# Side-chain replacements in a minibinder for a cyanobacterial PIN domain

A surface that mixes nonpolar side chains, charged groups and exposed backbone poses a chemical problem: a binder must cover the greasy parts while compensating the polar ones for the water they lose. The target here, a PIN domain-containing protein from Cyanophyceae, presents such a surface to a 66-residue minibinder. All structures and effects described are computational predictions, evaluated where the two proteins meet, rather than measurements.

Target sequence: MNPVFVDTFYWIALANPRDAWHVRTQEIHKSLMQTKLITTDEVLTEFVNYFSTAGRYTRSGIYQLAQSILQNDRVQVIPQTRESFLGGLTLYSQRFDKGYSLTDCISMQTMSQLEIIGGY

Starting binder: KEKYLLLLFVYRPKASEKKLKKIFNDMIEELLEMHPGVELASVEAVFNPENEYWTSWNGVVVFERK

Modelled complex:
Amino acid sequence: MNPVFVDTFYWIALANPRDAWHVRTQEIHKSLMQTKLITTDEVLTEFVNYFSTAGRYTRSGIYQLAQSILQNDRVQVIPQTRESFLGGLTLYSQRFDKGYSLTDCISMQTMSQLEIIGGY
Amino acid sequence: KEKYLLLLFVYRPKASEKKLKKIFNDMIEELLEMHPGVELASVEAVFNPENEYWTSWNGVVVFERK
Repeated sequence: MNPVFVDTFYWIALANPRDAWHVRTQEIHKSLMQTKLITTDEVLTEFVNYFSTAGRYTRSGIYQLAQSILQNDRVQVIPQTRESFLGGLTLYSQRFDKGYSLTDCISMQTMSQLEIIGGY
Repeated sequence: KEKYLLLLFVYRPKASEKKLKKIFNDMIEELLEMHPGVELASVEAVFNPENEYWTSWNGVVVFERK
């Protein structure tokens, strides 16, 4: 399996046992134990922000999970740059009719760049 | 054949299933346009209404190199 891009809800579904995707995402996560995962600073920002209104216990656990993701050698977190932000914003401006978020646009452009590099 | 796995999650505040599904499918089409050497192989996706504030359309998308 080539490297896998994971979006915000992958992390949310793993973190929350009550998520409807929790069990399925755990199965996917286990199947990907030998696979390089790719995500972005923007995705992790959305992940952590999703739990912003939760209680202290949950928020502390989300922080610990985010740190473990950043320390995991098999997860490549693409850093936010001025280039990624402006590139995403350009796509956003070209697709006002599509309902994409800025994070969606940044993610799609990141996937485009990485598939060129990682297409074996 | 080479395959690419994407875990794609579309979520918005209190959006309808129809709206989320459209955004999800539009993103797949966008990615196909960006990657003319691949084609869509399969999609497994569901609507998730369980979050009180956010709803989502979530799925596993598989692309395949032509």

Each design is made from, and compared with, the current lead, initially the starting binder. Replacements are always in the binder.

## Y11R and V60I

Binder Tyr11, on the first strand, touches target Thr8 and Phe9 and hydrogen-bonds to Glu46. Binder Val60, on the third strand, only grazes target Trp21 and Ile28. Together, Y11R and V60I are predicted to boost binding greatly, and this design becomes the current lead.

Arg11 lies against target Tyr50, while Ile60 settles onto target Ile28. Isoleucine's extra carbon may fill a nonpolar gap, but neither replacement can be credited alone.

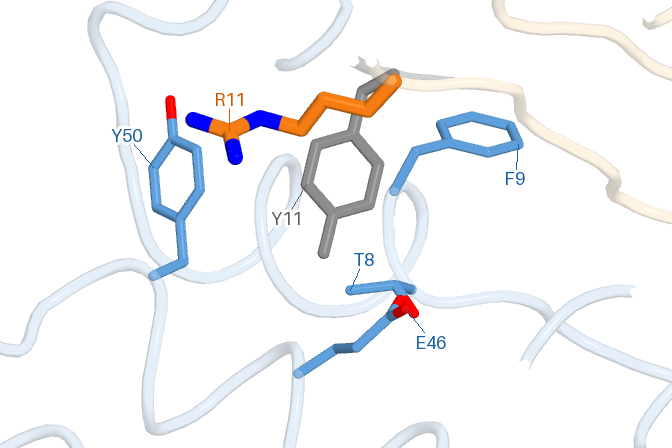
Y11R near target Thr8, Phe9, Glu46 and Tyr50, with the old side chain gray, the new one orange and target residues blue. Each close-up shows one of several predicted models, with close polar atoms joined by dashes; some don't hold up in repeat predictions, and the text doesn't count them.

## V46G

V46G removes a second-strand side chain that rests on target Trp21. The replacement is predicted to boost binding and is carried forward.

Gly46 hardly reaches that ring, but binder Asn48 gains a hydrogen bond to target Asp19, and binder Leu8 and Ile60 meet target Met111 and Arg24, respectively. Removing bulk may let the surrounding sheet sit closer.

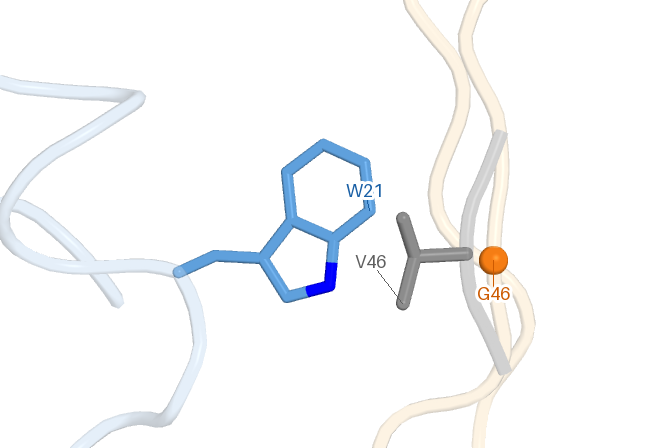
V46G beside target Trp21.

## L6V

Binder Leu6, on the first strand, contacts target Met111 and Ile117. Shortening it to valine is predicted to boost binding, so L6V joins the current lead.

Val6 keeps both partners and adds target Phe5, although binder Leu7 loses target Ile28 and binder Leu8 loses target Met111. Valine's branched shape favors strands and plausibly fits this nonpolar cluster better.

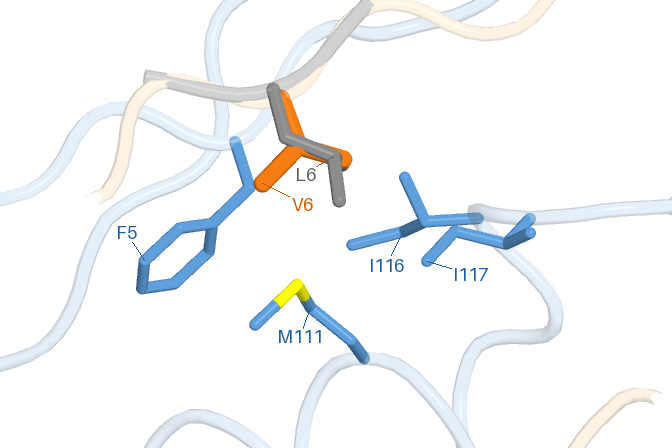
L6V among target Phe5, Met111, Ile116 and Ile117.

## L7Y

Binder Leu7 forms backbone-to-backbone hydrogen bonds with target Phe5 and Asp7, and its side chain meets target Val6, Phe9 and Tyr10. L7Y is predicted to diminish binding sharply, and leucine stays.

Tyr7 reaches target Ile28 and hydrogen-bonds to Thr25, but the backbone bond to target Asp7 disappears. Binder Val6 and Asn48 also lose contacts. The larger ring probably displaces the strand, at a cost its new contacts cannot repay.

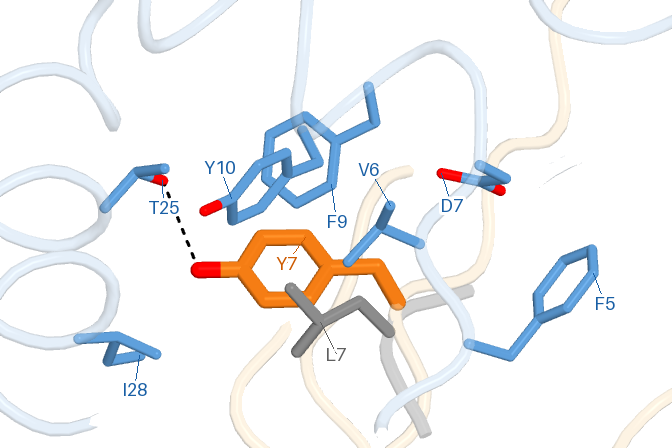
L7Y with target Phe5, Asp7, Tyr10, Thr25 and Ile28.

## R12S, M27S and L31E

Binder Arg12, on the first strand, forms a salt bridge with target Asp104, touches Ser101 and hydrogen-bonds to the Gly99 backbone. On the binder helix, Met27 contacts target Tyr100, Asp104 and Met108, while Leu31 covers target Met108, Met111 and Ile117. Combining R12S, M27S and L31E leaves predicted binding about the same, and none is retained.

Ser12 has no stable partner, Ser27 makes only glancing contact, and Glu31 keeps just target Ile117. Meanwhile, binder Arg11 leaves target Tyr50 for a salt bridge with Glu46 and a hydrogen bond to Ser101, which may offset the losses.

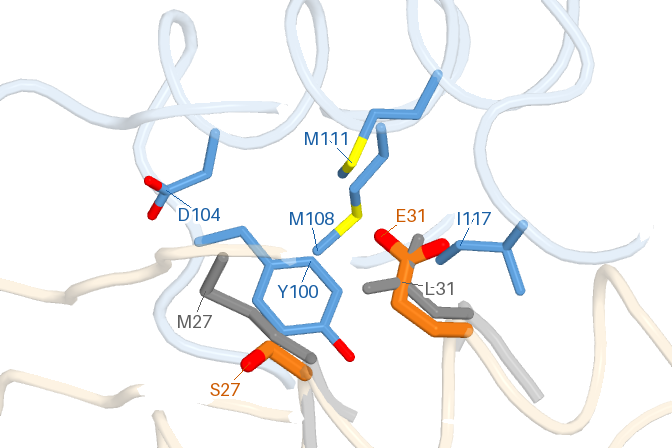
L31E and M27S opposite target Tyr100, Asp104, Met108, Met111 and Ile117.

## Y4E and L7K

Binder Tyr4, on the first strand, touches target Asn2 and Ile117 through Gly119, hydrogen-bonding to the Gly119 backbone. Binder Leu7 pairs with the backbone of target Phe5 and Asp7. With Y4E and L7K, binding is predicted to diminish greatly, so the current lead stands.

Glu4 touches only target Ile116 and Ile117. Lys7 still meets target Phe9 and Tyr10 but loses both backbone bonds. Charges likely suit these largely nonpolar surroundings poorly, though the two effects cannot be separated.

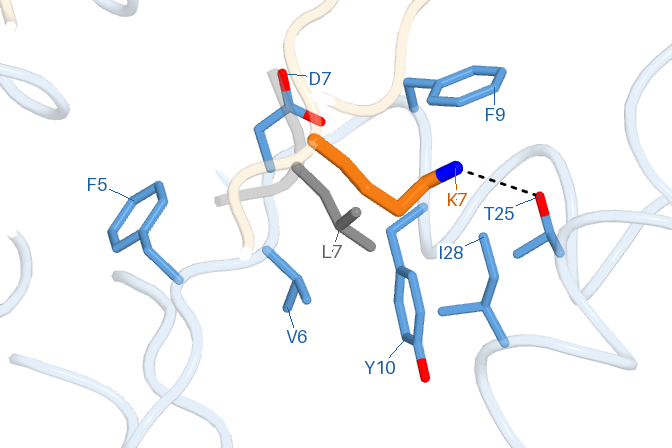
L7K with target Phe5, Val6, Asp7, Phe9 and Tyr10.

## F9G, R11M and E33K

Binder Phe9 lies against target Asp7, Thr8 and Phe9, with a backbone hydrogen bond to Asp7. Binder Arg11 contacts target Tyr50, and Glu33, on the binder helix, brushes target Arg95. F9G, R11M and E33K are jointly predicted to boost binding, and all three are carried forward.

Gly9 keeps the backbone bond, Met11 spans target Ile12 and Tyr50, and Lys33 has no lasting contact. Binder Leu7 regains target Ile28, while binder Glu50 hydrogen-bonds to target Tyr50 but approaches the like-charged Asp19. Methionine's flexible nonpolar chain may suit its patch, but its share of the gain is unknown.

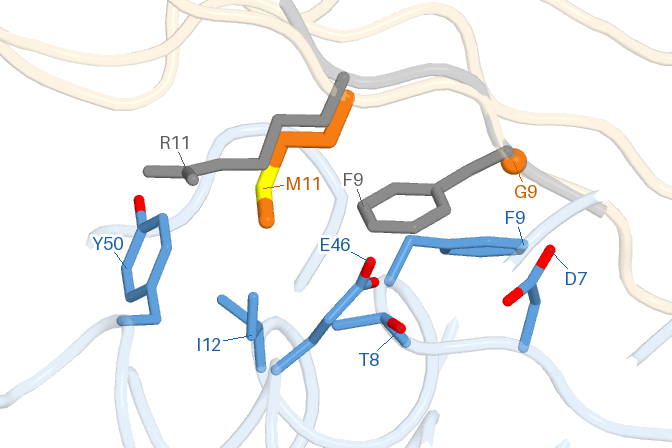
F9G and R11M near target Asp7, Phe9, Ile12 and Tyr50.

## N58I

On the third strand, binder Asn58 sits against target Phe9 and Trp21. N58I makes little difference to predicted binding and is not kept.

Ile58 touches the same rings, while binder Ile60 loses target Trp21 and Arg24. Any benefit from a greasier side chain may be cancelled by this neighbor's loss.

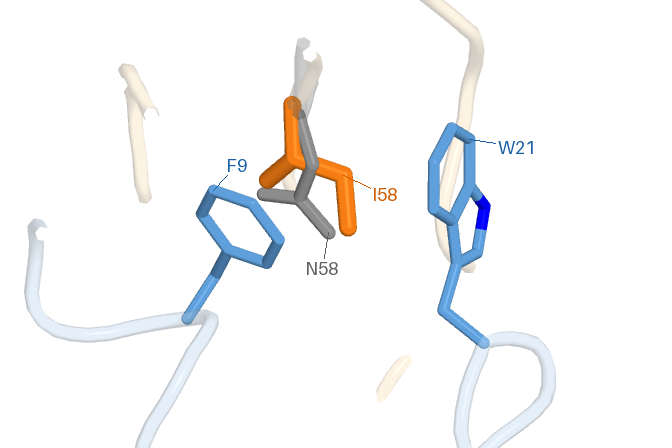
N58I beside target Phe9 and Trp21.

## M27Y

M27Y puts a ring on the binder helix where methionine meets target Tyr100, Asp104 and Met108. Binding is predicted to hold steady, and methionine remains.

Tyr27 gives up target Tyr100 and picks up Met111, apparently an even exchange.

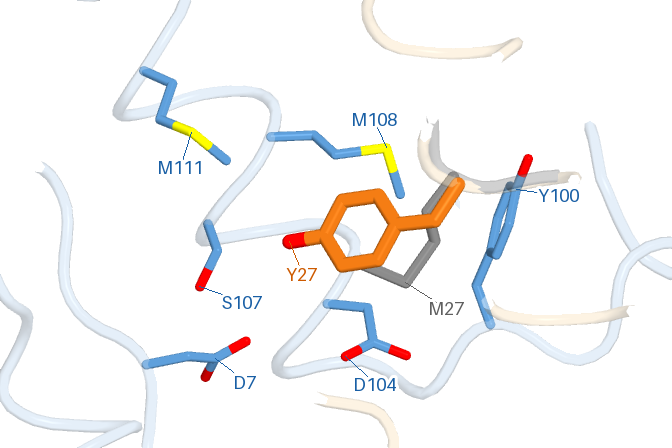
M27Y among target Tyr100, Asp104, Met108 and Met111.

## L5I

Binder Leu5, on the first strand, touches target Val4 and Leu32. Its replacement by isoleucine has no appreciable predicted effect on binding, so the current lead is unchanged.

Ile5 retains only target Val4, suggesting that the contact with target Leu32 contributes little.

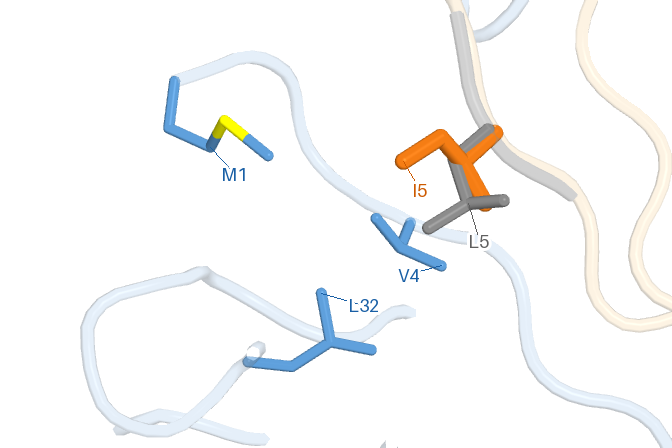
L5I near target Met1, Val4 and Leu32.

## N58M

N58M offers a flexible nonpolar chain to target Phe9 and Trp21, the partners of binder Asn58. Predicted binding stays level, and asparagine is retained.

Met58 contacts both rings, and the backbone of binder Phe47 gains a hydrogen bond to target Trp21. Binder Ile60 and Tyr4 lose some packing, however. As with isoleucine, added hydrophobicity seems to bring no net advantage.

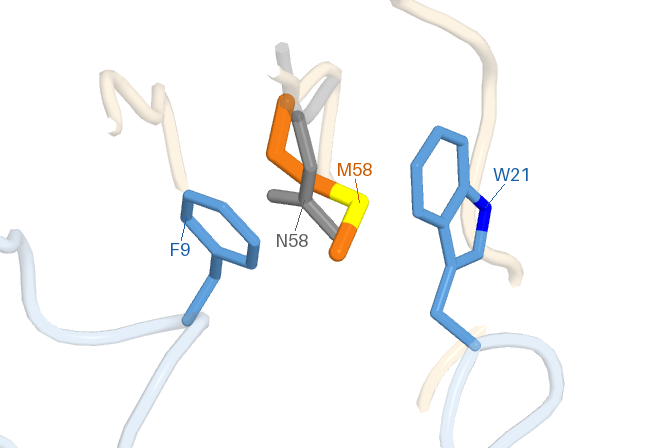
N58M beside target Phe9 and Trp21.

## F47Y

Binder Phe47, on the second strand, scarcely reaches target Trp21. Adding a hydroxyl through F47Y is predicted to leave binding much as it is, and the replacement is set aside.

Tyr47 is equally peripheral, so its hydroxyl probably finds nothing to engage.

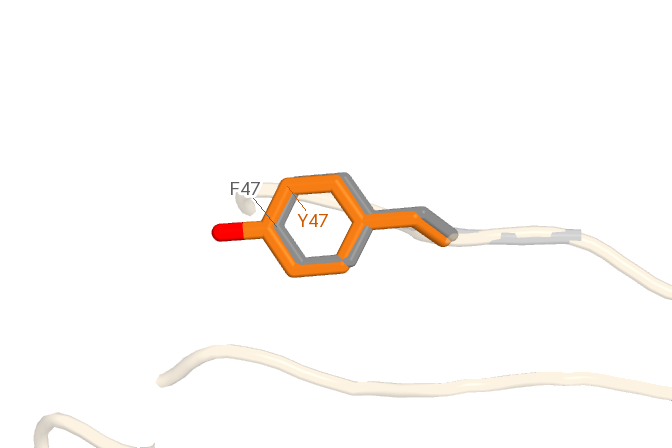
F47Y, with no target residue near enough to be drawn.

## Y4L, R12S and E30L

Binder Tyr4 hydrogen-bonds to the backbone of target Gly119, and binder Arg12 pairs with target Asp104. On the binder helix, Glu30 forms a salt bridge with target Arg95, hydrogen-bonds to Tyr100 and touches Met108. The combination of Y4L, R12S and E30L is predicted to diminish binding severely and is dropped.

Leu4 touches target Asn2 and Ile117, Ser12 has no stable partner, and Leu30 meets target Leu91, Tyr100 and Met108. All three positions lose their polar links, and a new salt bridge from binder Asp26 to target Lys98 apparently cannot compensate. No single replacement can be blamed: R12S also appears in an earlier neutral design, but there binder Arg11 may have covered for it.

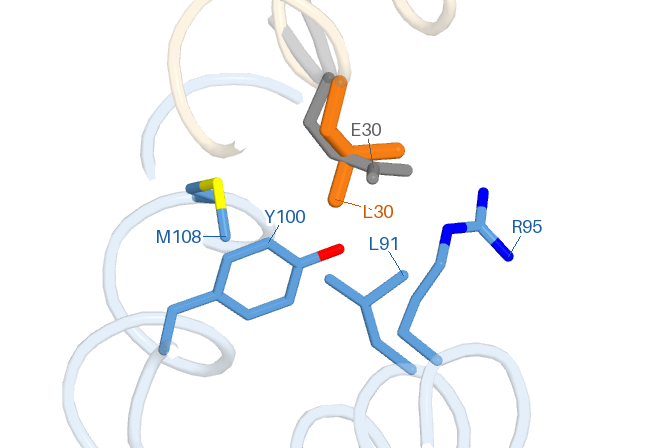
E30L among target Leu91, Arg95, Tyr100 and Met108.

## A41K

Binder Ala41, on the second strand, makes no consistent contact with the target. With A41K, predicted binding is essentially unaltered, and alanine stays.

Lys41 also finds no partner, presumably because this position lies outside the interface.

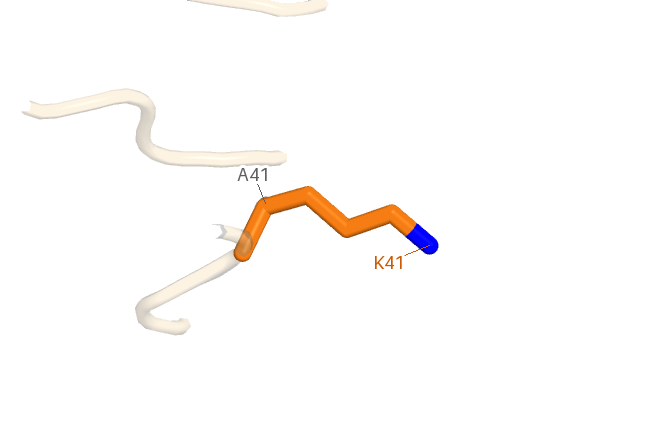
A41K, with no target residue within drawing range.

## L31Q, E50K and F63Y

Binder Leu31 covers target Met108, Met111 and Ile117. Glu50, in a binder loop, hydrogen-bonds to target Tyr50 near Asp19, and Phe63, on the third binder strand, touches target Ile117. Together, L31Q, E50K and F63Y are predicted neither to boost nor to diminish binding noticeably, and none is adopted.

Lys50 turns the repulsion with target Asp19 into a salt bridge but gives up the hydrogen bond. Gln31 loses target Met111, Tyr63 keeps target Ile117, and binder Met34 and Ile60 shed contacts. Better charge pairing may be balanced by poorer packing.

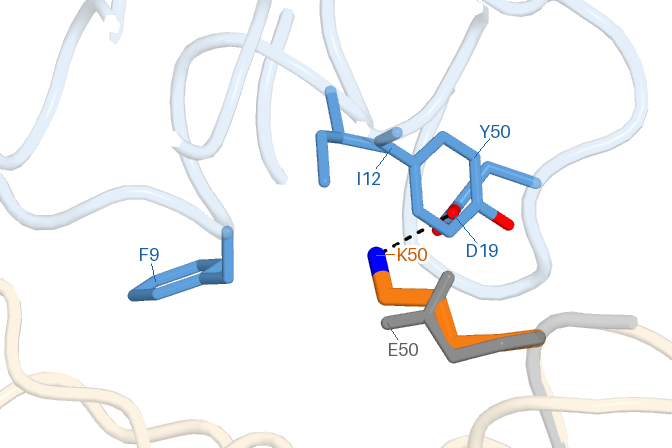
E50K near target Phe9, Ile12, Asp19 and Tyr50.

## E30D

E30D shortens the acidic binder side chain that meets target Arg95, Tyr100 and Met108. Binding is predicted to remain similar, so glutamate stays.

Asp30 loses target Met108 but preserves the salt bridge to Arg95 and the hydrogen bond to Tyr100. This suggests that the carboxylate matters more than the length of the chain carrying it.

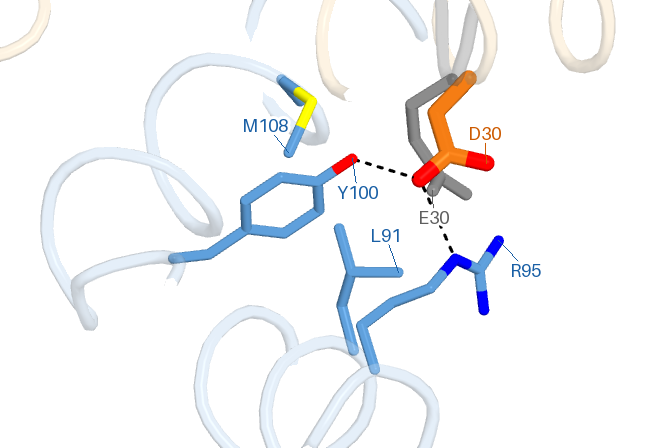
E30D among target Leu91, Arg95, Tyr100 and Met108.

## The resulting design

The best design of the series carries L6V, F9G, Y11M (by way of arginine), E33K, V46G and V60I. Together, these are predicted to boost binding greatly over the starting binder, and the interface is modelled with confidence.

Final binder: KEKYLVLLGVMRPKASEKKLKKIFNDMIEELLKMHPGVELASVEAGFNPENEYWTSWNGIVVFERK

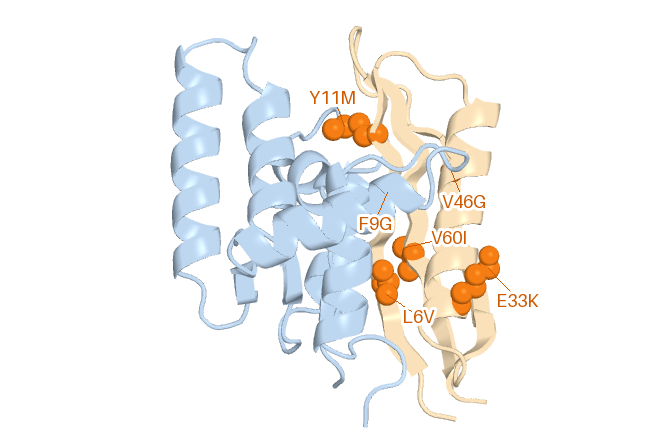
The whole final complex, with the target pale blue, the binder pale orange and side chains that differ from the start as orange spheres.

## What this target wants from a binder

The predictions favor a first strand that pairs with the backbone of target Phe5 and Asp7 and carries modest nonpolar side chains, valine at binder position 6 and leucine at 7. They also favor glycine over valine at binder position 46, beside target Trp21. Binder Gly9, Met11 and Ile60 belong to favorable combinations, though none is tested alone.

Polar links surround this core: binder Tyr4 to the backbone of target Gly119, binder Arg12 to target Asp104, and an acid of either length at binder position 30 to target Arg95 and Tyr100. The binder helix covers target Met108 through Met27 and Leu31, with some latitude in side chain. The replacements tried at binder positions 5, 41, 47 and 58 offer no predicted gain.

The predictions argue against tyrosine at binder position 7, against charges at 4 and 7 together, and against removing the polar links at 4, 12 and 30 at once. They favor preserving the backbone pairing over adding side-chain contacts at its expense.